Side-chain swaps in a nanobody against a PadR family regulator

The target was a PadR family transcriptional regulator from Myxococcota, or possibly one domain of it: MQDDLHKEASAWRSQLRKGTLELAVLLLLRRGRRYGLEIVDVLNEAGLGISEGSIYPLLSRLKAEKKVTTEWVQAEAGHAHKYYELTDHGRQTCSLLLEAWRDYVAAFDRLAGKKG

The starting binder was this nanobody: EVQLQASGGGLVQPGGSLRLSCAASGISVRRVDTSWYRQAPGKQREVVATISPSGAAEYQDSVEGRFTISRDMAKNTVYLQMNSLKPEDTAVYFCNAYDSAGGGRSYWGQGTQVTVSS

Predicted starting complex, target first:
């Protein structure tokens, strides 16, 4: 019984992470350009549980939608990385999604009986 | 001693395919970043594709969708499958291994020539 409830909660968290992954990535990139594995590492340190299999398809879509640009940075020792950086369109998208997210959270807080 | 041996180059017509191999000894392709670089005459060496220890691959924009980097752990070998080849892909191709855990050491294989000519 308790294990079933934790399994349901885990499934819910997975759906939530999937639905908010774009905003999470845009927020991270707003702080500075990063390469793909770096994005995975930082988001996992934030507790989001993100895989490489989730990140690269999203990054490809963001590039196709012109929300990010890419640049290869090649170190002298052959340690090259593909960096992702927000465009102006990406920054505008981030702001709109963050505003929508805040509104959604506020609505749920009202339903839960928080804030008087 | 770390050795990387690249092979599989040759002469092909535009639109053709080649598969390059990089056989490694003295390091494990499972534990290092491995990459393919290329150098055309008179140009700087440029990265073409990289694969991380986790298996994540990234590609130069000019080859994405046409080239695929992969590994065979049992043979300790990295491959570059090159499809839809174009004259601008003509270059000497080198494999590289980068061992960040081993003090940031980089190892290079000898080059293999790829020539795409109509």
């Amino acid at each position: 019984m308790q294990d079933d409830l934790h399994k349901e909660a885990s499934a819910w968290r997975s759906q939530l992470r999937k639905g908010t992954l774009e905003l999470a990535v845009l927020l991270l990139l707003r702080r500075g350009r990063r390469y793909g594995l770096e994005i995975v590492d930082v988001l996992n340190e934030a507790g989001l549980g993100i895989s490489e299999g989730s990140i690269y398809p999203l990054l490809s879509r963001l590039k196709a939608e012109k929300k990010v640009t890419t640049e290869w940075v090649q170190a002298e020792a052959g340690h090259a990385h593909k960096y992702y950086e927000l465009t102006d369109h990406g920054r505008q998208t981030c702001s709109l999604l963050l505003e929508a997210w805040r509104d959604y959270v506020a609505a749920f807080d009202r339903l839960a009986g928080k804030k008087g | 001693e770390v050795q990387l041996q690249a092979s599989g180059g040759g002469l092909v017509q535009p639109g053709g395919s080649l598969r390059l191999s990089c056989a490694a000894s003295g390091i494990s392709v499972r534990r290092v970043d491995t990459s393919w670089y290329r150098q055309a005459p008179g140009k700087q060496r440029e990265v073409v594709a990289t694969i991380s220890p986790s298996g994540a691959a990234e590609y130069q924009d000019s080859v994405e969708g046409r080239f695929t980097i992969s590994r065979d752990m049992a043979k300790n070998t990295v491959y570059l499958q090159m499809n839809s080849l174009k004259p601008e892909d003509t270059a000497v191709y080198f494999c590289n291994a980068y061992d960040s855990a081993g003090g940031g050491r980089s190892y290079w294989g000898q080059g293999t020539q790829v020539t795409v000519s109509s």

The site spanned a helical patch of the target, including L37, E52, Y56 and K63, and a strand-and-loop stretch from W72 to Y84. The nanobody's CDR2 loop faced target E52, Y56 and W72, while CDR3 lay against target A77 and H79. Its framework rested on the strands and formed salt bridges with target K63 and K82. Numbering runs sequentially along each chain and follows no antibody scheme.

Every structure and outcome here was computed, and none was measured at the bench. Each variant was built from and compared with the baseline, the best design up to that point. All swaps were in the binder, and target residues are identified as such.

1. S52R, E58D and Y98S were made together. S52 had grazed target L37 and E52, E58 had rested against target Y56 and W72, and Y98 against target H79. The variant ranked lower than the start and was dropped. It had no reliable pose, so the loss could not be traced to a particular contact or swap.

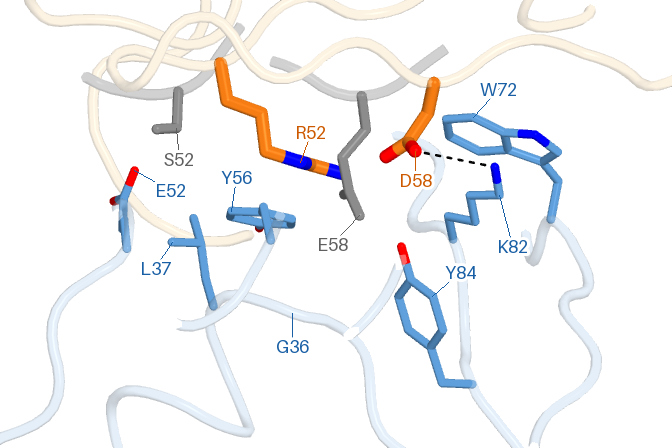
E58D and S52R near target L37, E52, Y56 and W72, with old side chains in gray, new ones in orange and target residues in blue. Each close-up shows one of several predicted models, with close polar atoms joined by dashes; the text goes by what most predictions agree on, which may be fewer bonds.

2. E58Y and Y98W enlarged the side chains lying against target Y56 and W72 and against target H79, respectively. The pair was predicted to destabilize the complex and was discarded. The binder's placement was uncertain, leaving crowding by the larger rings as only a possibility.

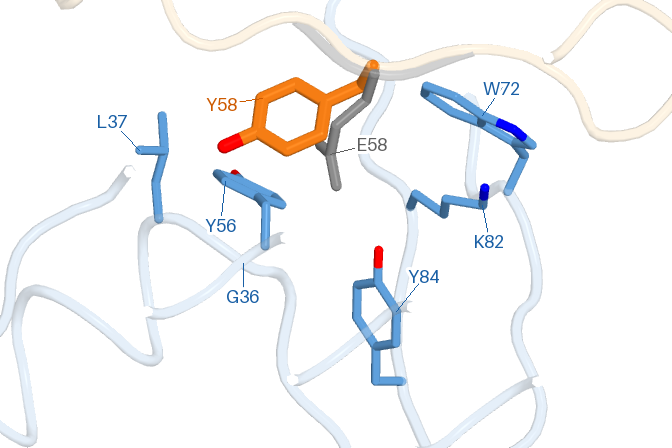
E58Y, overlaid on the earlier design's pose, beside target Y56, W72, K82 and Y84.

3. S54N changed a serine that hydrogen-bonded to target E52, and Y98A removed the ring touching target H79. This variant also ranked lower, and the start remained the baseline. Either contact might have suffered, but no dependable structure emerged to show which.

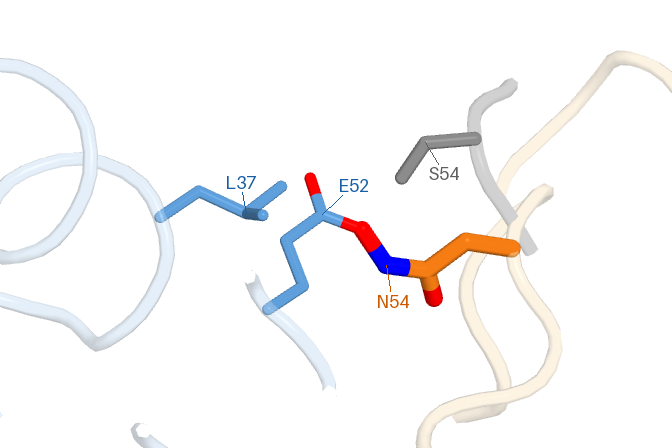
S54N with target L37 and E52.

4. S106F replaced a CDR3 serine that touched target A77 and hydrogen-bonded to its backbone. The swap was predicted to destabilize the complex and was not kept. Its pose was unresolved, though a bulky phenyl ring may have been hard to fit beside this turn of the target.

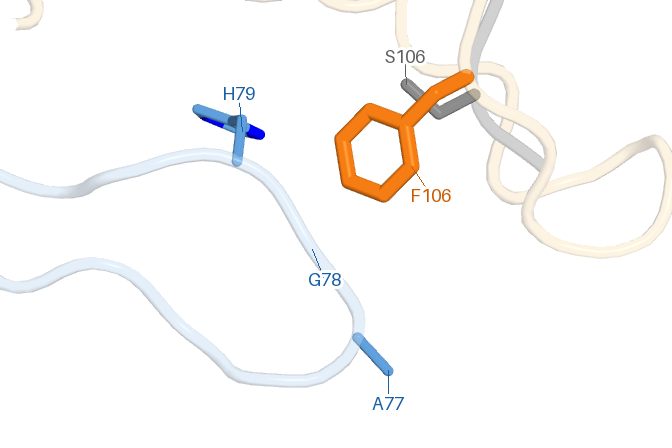
S106F beside target A77, G78 and H79.

5. E58D shortened the acid lying on target Y56 and W72, while Y98M replaced the ring on target H79 with a flexible chain. The variant ranked far lower, could not be placed reliably and was dropped. Because Y98 had always changed alongside other residues, its own importance remained unclear.

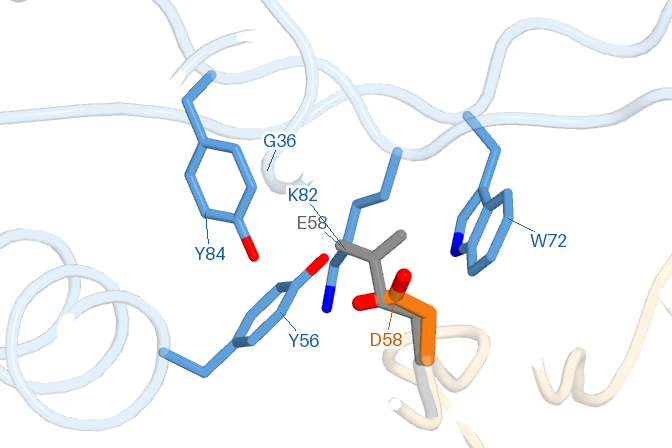
E58D, overlaid on the earlier design's pose, near target Y56, W72, K82 and Y84.

6. R31H altered a CDR1 residue with no consistent target contact, and S54G removed the hydroxyl bonded to target E52. The result ranked higher and became the baseline. H31 likewise made no steady contact and G54 only brushed target E52, but binder S52 now hydrogen-bonded to that glutamate. Binder Y59 lost its backbone bond to target W72. Glycine's flexibility may have let CDR2 settle differently, although a contribution from R31H could not be excluded.

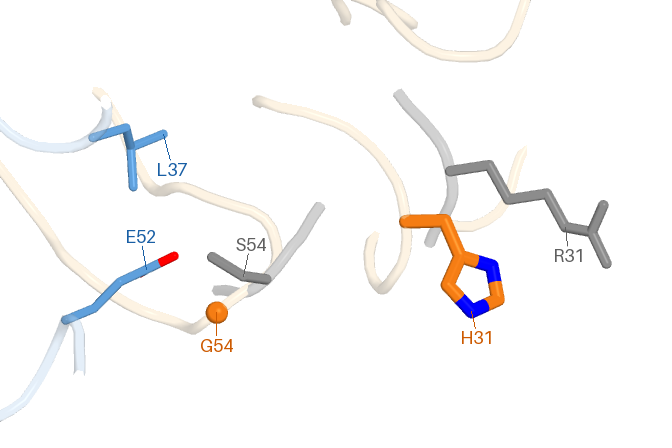
S54G and R31H, shown with target L37 and E52.

7. S100R lengthened a CDR3 residue that had made no lasting contact with the target. It was predicted to stabilize the complex and was carried forward. R100 lay against target L37, suggesting that arginine's long hydrocarbon stem reached a surface serine could not. Elsewhere, binder Y37 met target A80 and binder Y59 regained its backbone bond to target W72, while binder T50 lost contact with that tryptophan.

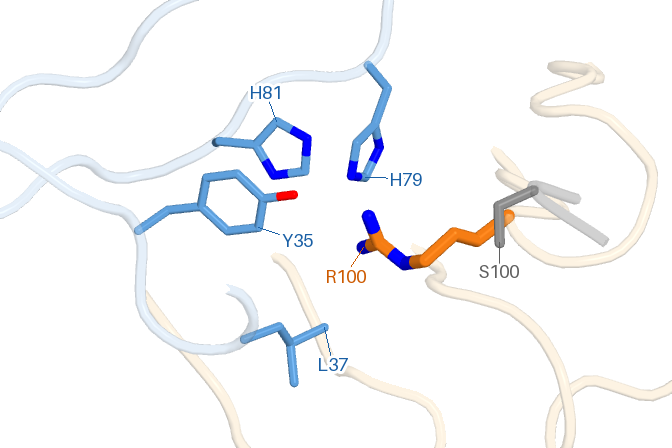
S100R among target Y35, L37, H79 and H81.

8. N96T changed a CDR3 residue that only skimmed target H79. The ranking hardly moved, so the baseline stood. T96 had no steady partner. Binder Y37 traded contact with target A80 for a hydrogen bond to target Q74, and binder T50 touched target W72 again. Position 96 seemed peripheral.

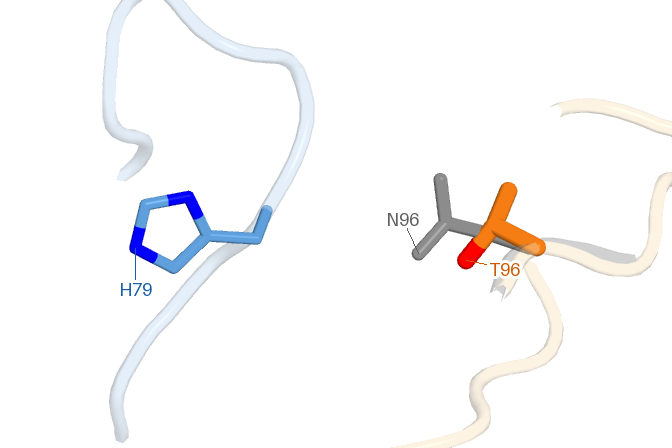
N96T next to target H79.

9. A56E and E58D both fell in CDR2. A56 had touched target Y56, while E58 by now lay along target Y56, W72 and K82 and hydrogen-bonded to target Y84. The pair was predicted to destabilize the complex greatly and was rejected. E56 contacted target E52 and Y56, plausibly bringing like charges too close. D58 formed a salt bridge with target K82 but no longer reached target Y56 or Y84, and binder Y59 lost its bond to target W72. The new salt bridge apparently could not offset these costs.

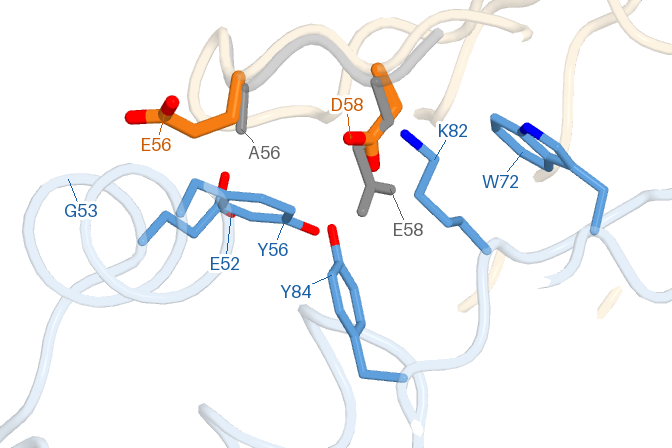
E58D and A56E with target E52, Y56, W72, K82 and Y84.

10. E58F, made alone, put a phenyl ring in place of the glutamate that contacted target Y56, W72, K82 and Y84. It ranked far lower, and E58 stayed. No trustworthy pose was obtained. Aromatic neighbors might seem to invite a ring, but this spot probably suited a slender chain with a polar tip.

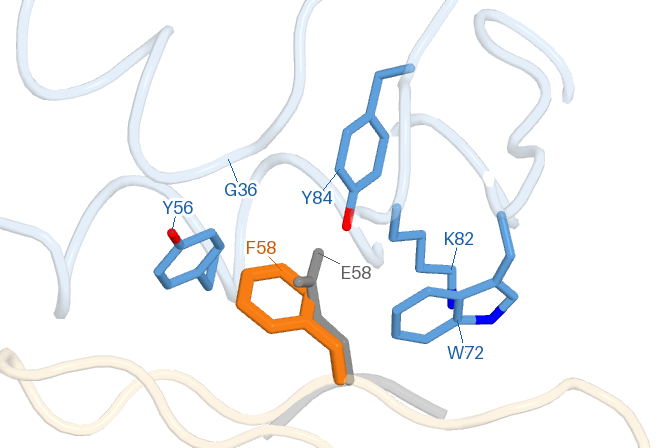
E58F among target Y56, W72, K82 and Y84.

11. S52T and S106N replaced serines that hydrogen-bonded to target E52 and the backbone of target A77, respectively. Ranking higher, this variant became the baseline. T52 kept the bond and added contact with target L37, while N106 rested against target A77 and H79. Threonine retains serine's hydroxyl and adds a methyl group, which plausibly suited a spot between an acid and a leucine, though this comparison did not separate the swaps.

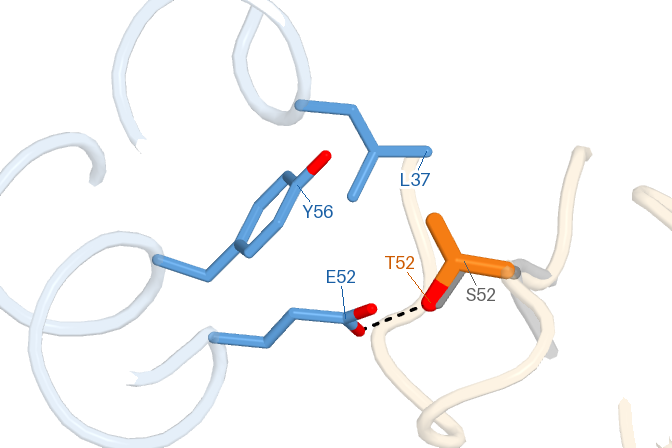
S52T near target L37, E52 and Y56.

12. D33E, T50L and A56F each enlarged a side chain. D33 in CDR1 had barely reached target L37 and H81, T50 had grazed target W72, and A56 had touched target Y56. Together they were predicted to stabilize the complex, and all were kept. E33 packed against target L37 and H81 and hydrogen-bonded to the histidine, L50 settled on target W72, and F56 covered target E52, G53 and Y56. Binder R100 also reached target Y35, and binder N106 bonded to target H79. The larger residues probably closed gaps, but none could be credited individually.

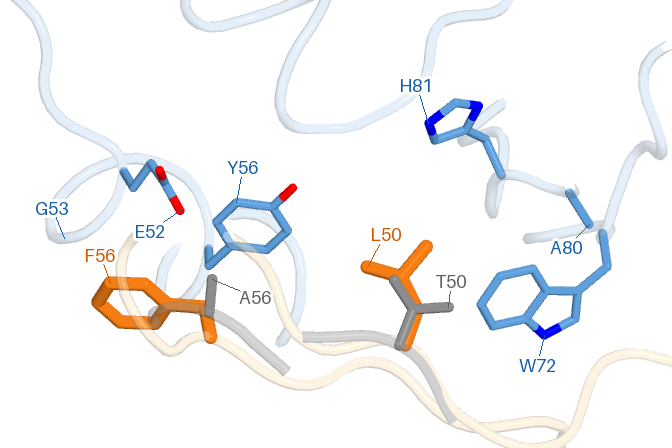
A56F and T50L with target E52, G53, Y56 and W72.

13. E58A trimmed the glutamate spanning target Y56, W72, K82 and Y84. The variant ranked lower and was set aside. A58 still touched target W72 and K82 but lost target Y56 and the bond to target Y84. Binder D61 also lost its salt bridge to target K63. Taken with E58F, this suggested that both glutamate's reach and its hydrogen-bonding tip mattered.

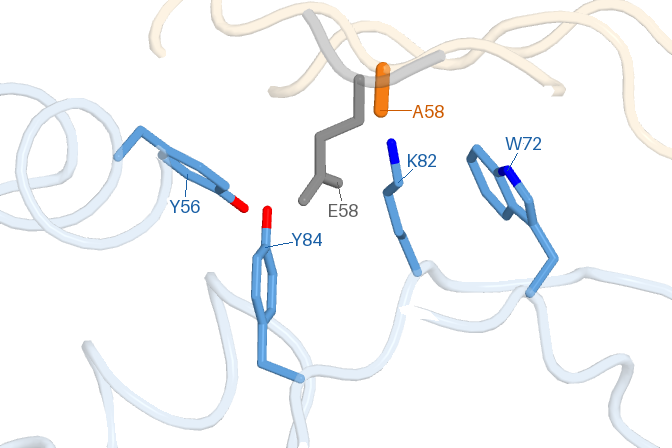
E58A beside target Y56, W72, K82 and Y84.

14. L50H, T52H and N106Q came together. L50 had rested on target W72, T52 had touched target L37 and Y56 while bonding to target E52, and N106 had bonded to target H79. A large destabilization was predicted, so the baseline held. Each new residue found a hydrogen bond: H50 to the backbone of target A80, H52 to target Y56 and Q106 to the backbone of target A77. However, position 52 gave up target L37 and E52, and binder E33 lost target H81. The histidine rings may have displaced better-fitting contacts.

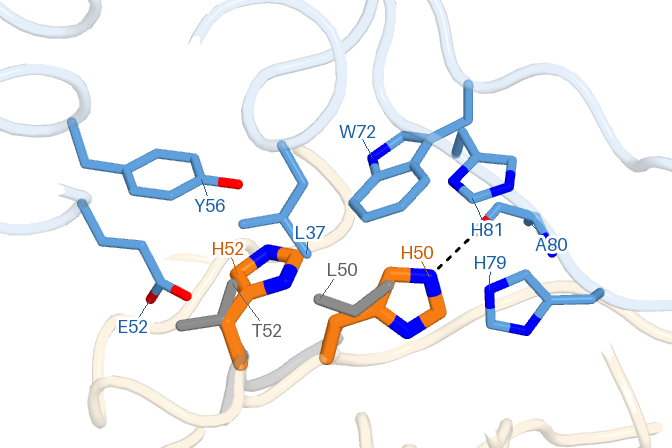
T52H and L50H near target E52, Y56, W72, H79 and A80.

15. N96M offered a longer, nonpolar chain where asparagine had just brushed target H79. It ranked about level with the baseline and was not adopted. M96 packed against that histidine, but binder W108 lost contact with target G78, perhaps an even trade.

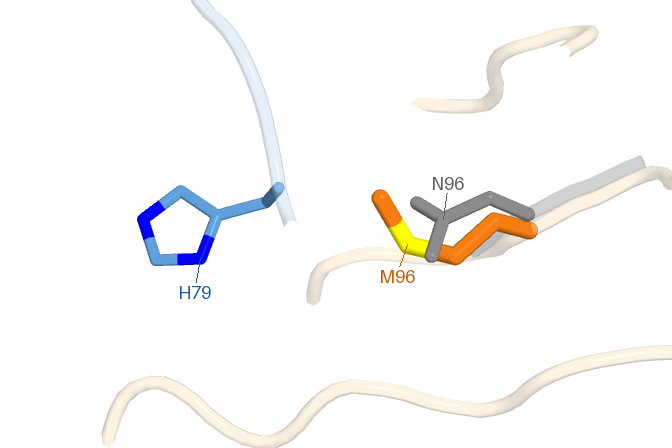
N96M with target H79.

16. G54T and Y59P changed residues that bonded through their backbones, G54 by now to target E52 and Y59 to target W72 and K82. The variant ranked lower and was dropped. T54 touched and hydrogen-bonded to target E52, but P59 only grazed the old partners, although binder Q60 gained a bond to target W72. Proline lacks an amide hydrogen and constrains the backbone, a likely cost here, and losing glycine's flexibility may have added to it.

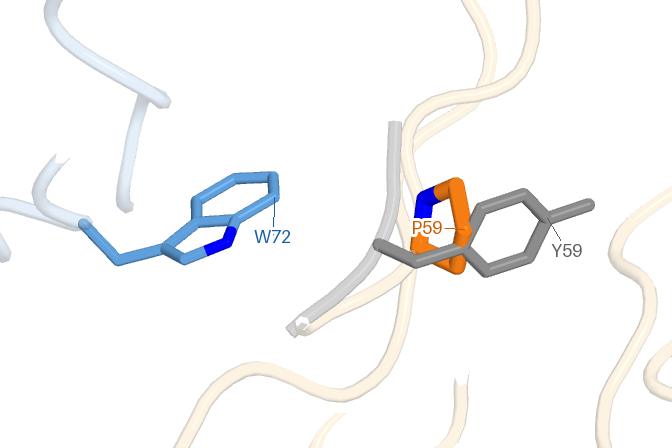
Y59P beside target W72.

17. N106S restored the original serine where asparagine had touched and hydrogen-bonded to target H79. Predicted stability was essentially unchanged, and N106 was retained. S106 scarcely reached the histidine, implying that this bond contributed little and hinting that S52T had mattered more in variant 11.

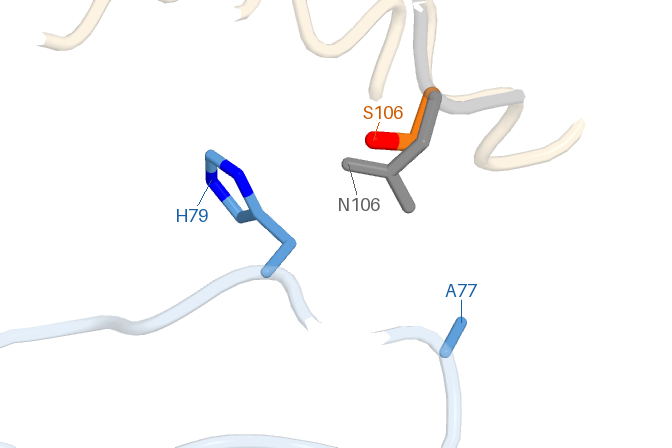
N106S near target A77 and H79.

18. T52H and N106V replaced the threonine contacting target L37, E52 and Y56 and the asparagine bonded to target H79. This pair ranked lower and was not kept. H52 still touched target L37 and Y56 but bonded to the tyrosine instead of target E52, and V106 made only glancing contacts. Binder E33 lost target L37 and H81, while the framework gained bonds to target Q74 and G78. Since the bond from position 106 had seemed dispensable, histidine was the likelier cause.

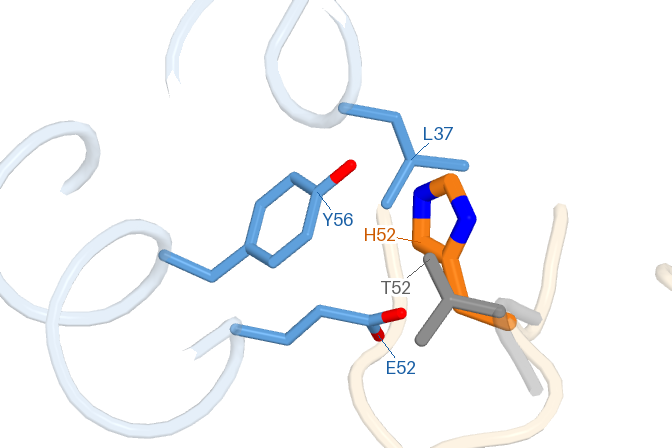
T52H with target L37, E52 and Y56.

19. L50Y and F56L changed the leucine on target W72 and the ring covering target E52, G53 and Y56. They were predicted to destabilize the complex sharply and were rejected. Y50 touched target W72 and H81, while L56 no longer reached target G53. Binder E33 lost its packing against target H81, binder R100 its packing against target Y35, and binder N106 its bond to target H79. Tyrosine may have crowded its neighbors while leucine covered less of the helix.

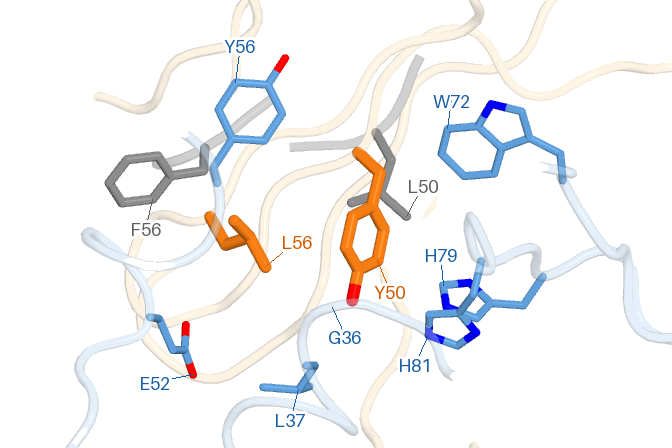
F56L and L50Y among target E52, Y56, W72 and H81.

The best design overall was variant 12, which carried R31H, D33E, T50L, S52T, S54G, A56F, S100R and S106N. It ranked far higher than the start, and its interface was predicted with confidence.

Its sequence was: EVQLQASGGGLVQPGGSLRLSCAASGISVRHVETSWYRQAPGKQREVVALITPGGFAEYQDSVEGRFTISRDMAKNTVYLQMNSLKPEDTAVYFCNAYDRAGGGRNYWGQGTQVTVSS

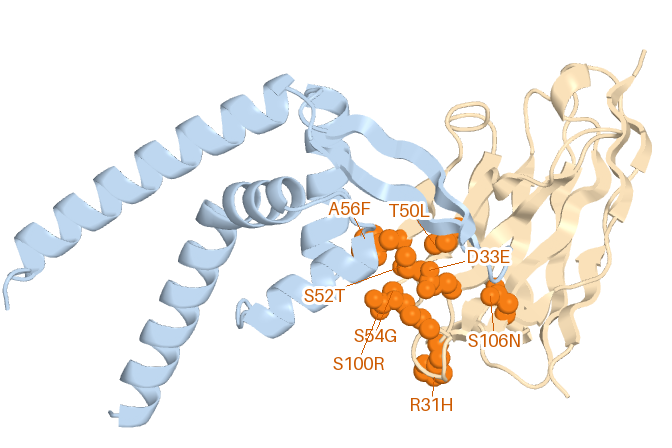
The whole final complex, with the target in pale blue, the binder in pale orange and side chains that differ from the start as orange spheres.

Against this target, the predictions favored a closely fitted CDR2. The clearest preference was glutamate at binder position 58, lying along target Y56, W72 and K82 and bonding to target Y84. Combined swaps supported an aliphatic residue at 50 against target W72, a small hydroxyl-bearing residue at 52 and glycine at 54 beside target E52, and an aromatic ring at 56 over the helix.

Outside CDR2, the predictions favored reach. Arginine at 100 helped on its own, and in the final model it touched target L37, hydrogen-bonded to target Y35 and formed a salt bridge with target D41. Glutamate at 33 reached target H81. Among the binder's original residues, Y98 lay on target H79 and H81, while binder Y37, V47, W108 and the Y59 backbone held the strands and D61 paired with target K63.

The swaps at 96 made little difference, and 106 accepted serine or asparagine. The predictions argued against replacing E58 or placing phenylalanine at 106. With less certainty, since the swaps came in groups, they also disfavored rings at 50, bulky residues at 52, an acid at 56, proline at 59 and replacing Y98. An added hydrogen bond or salt bridge was a poor guide to predicted stability when it came at the expense of neighboring contacts.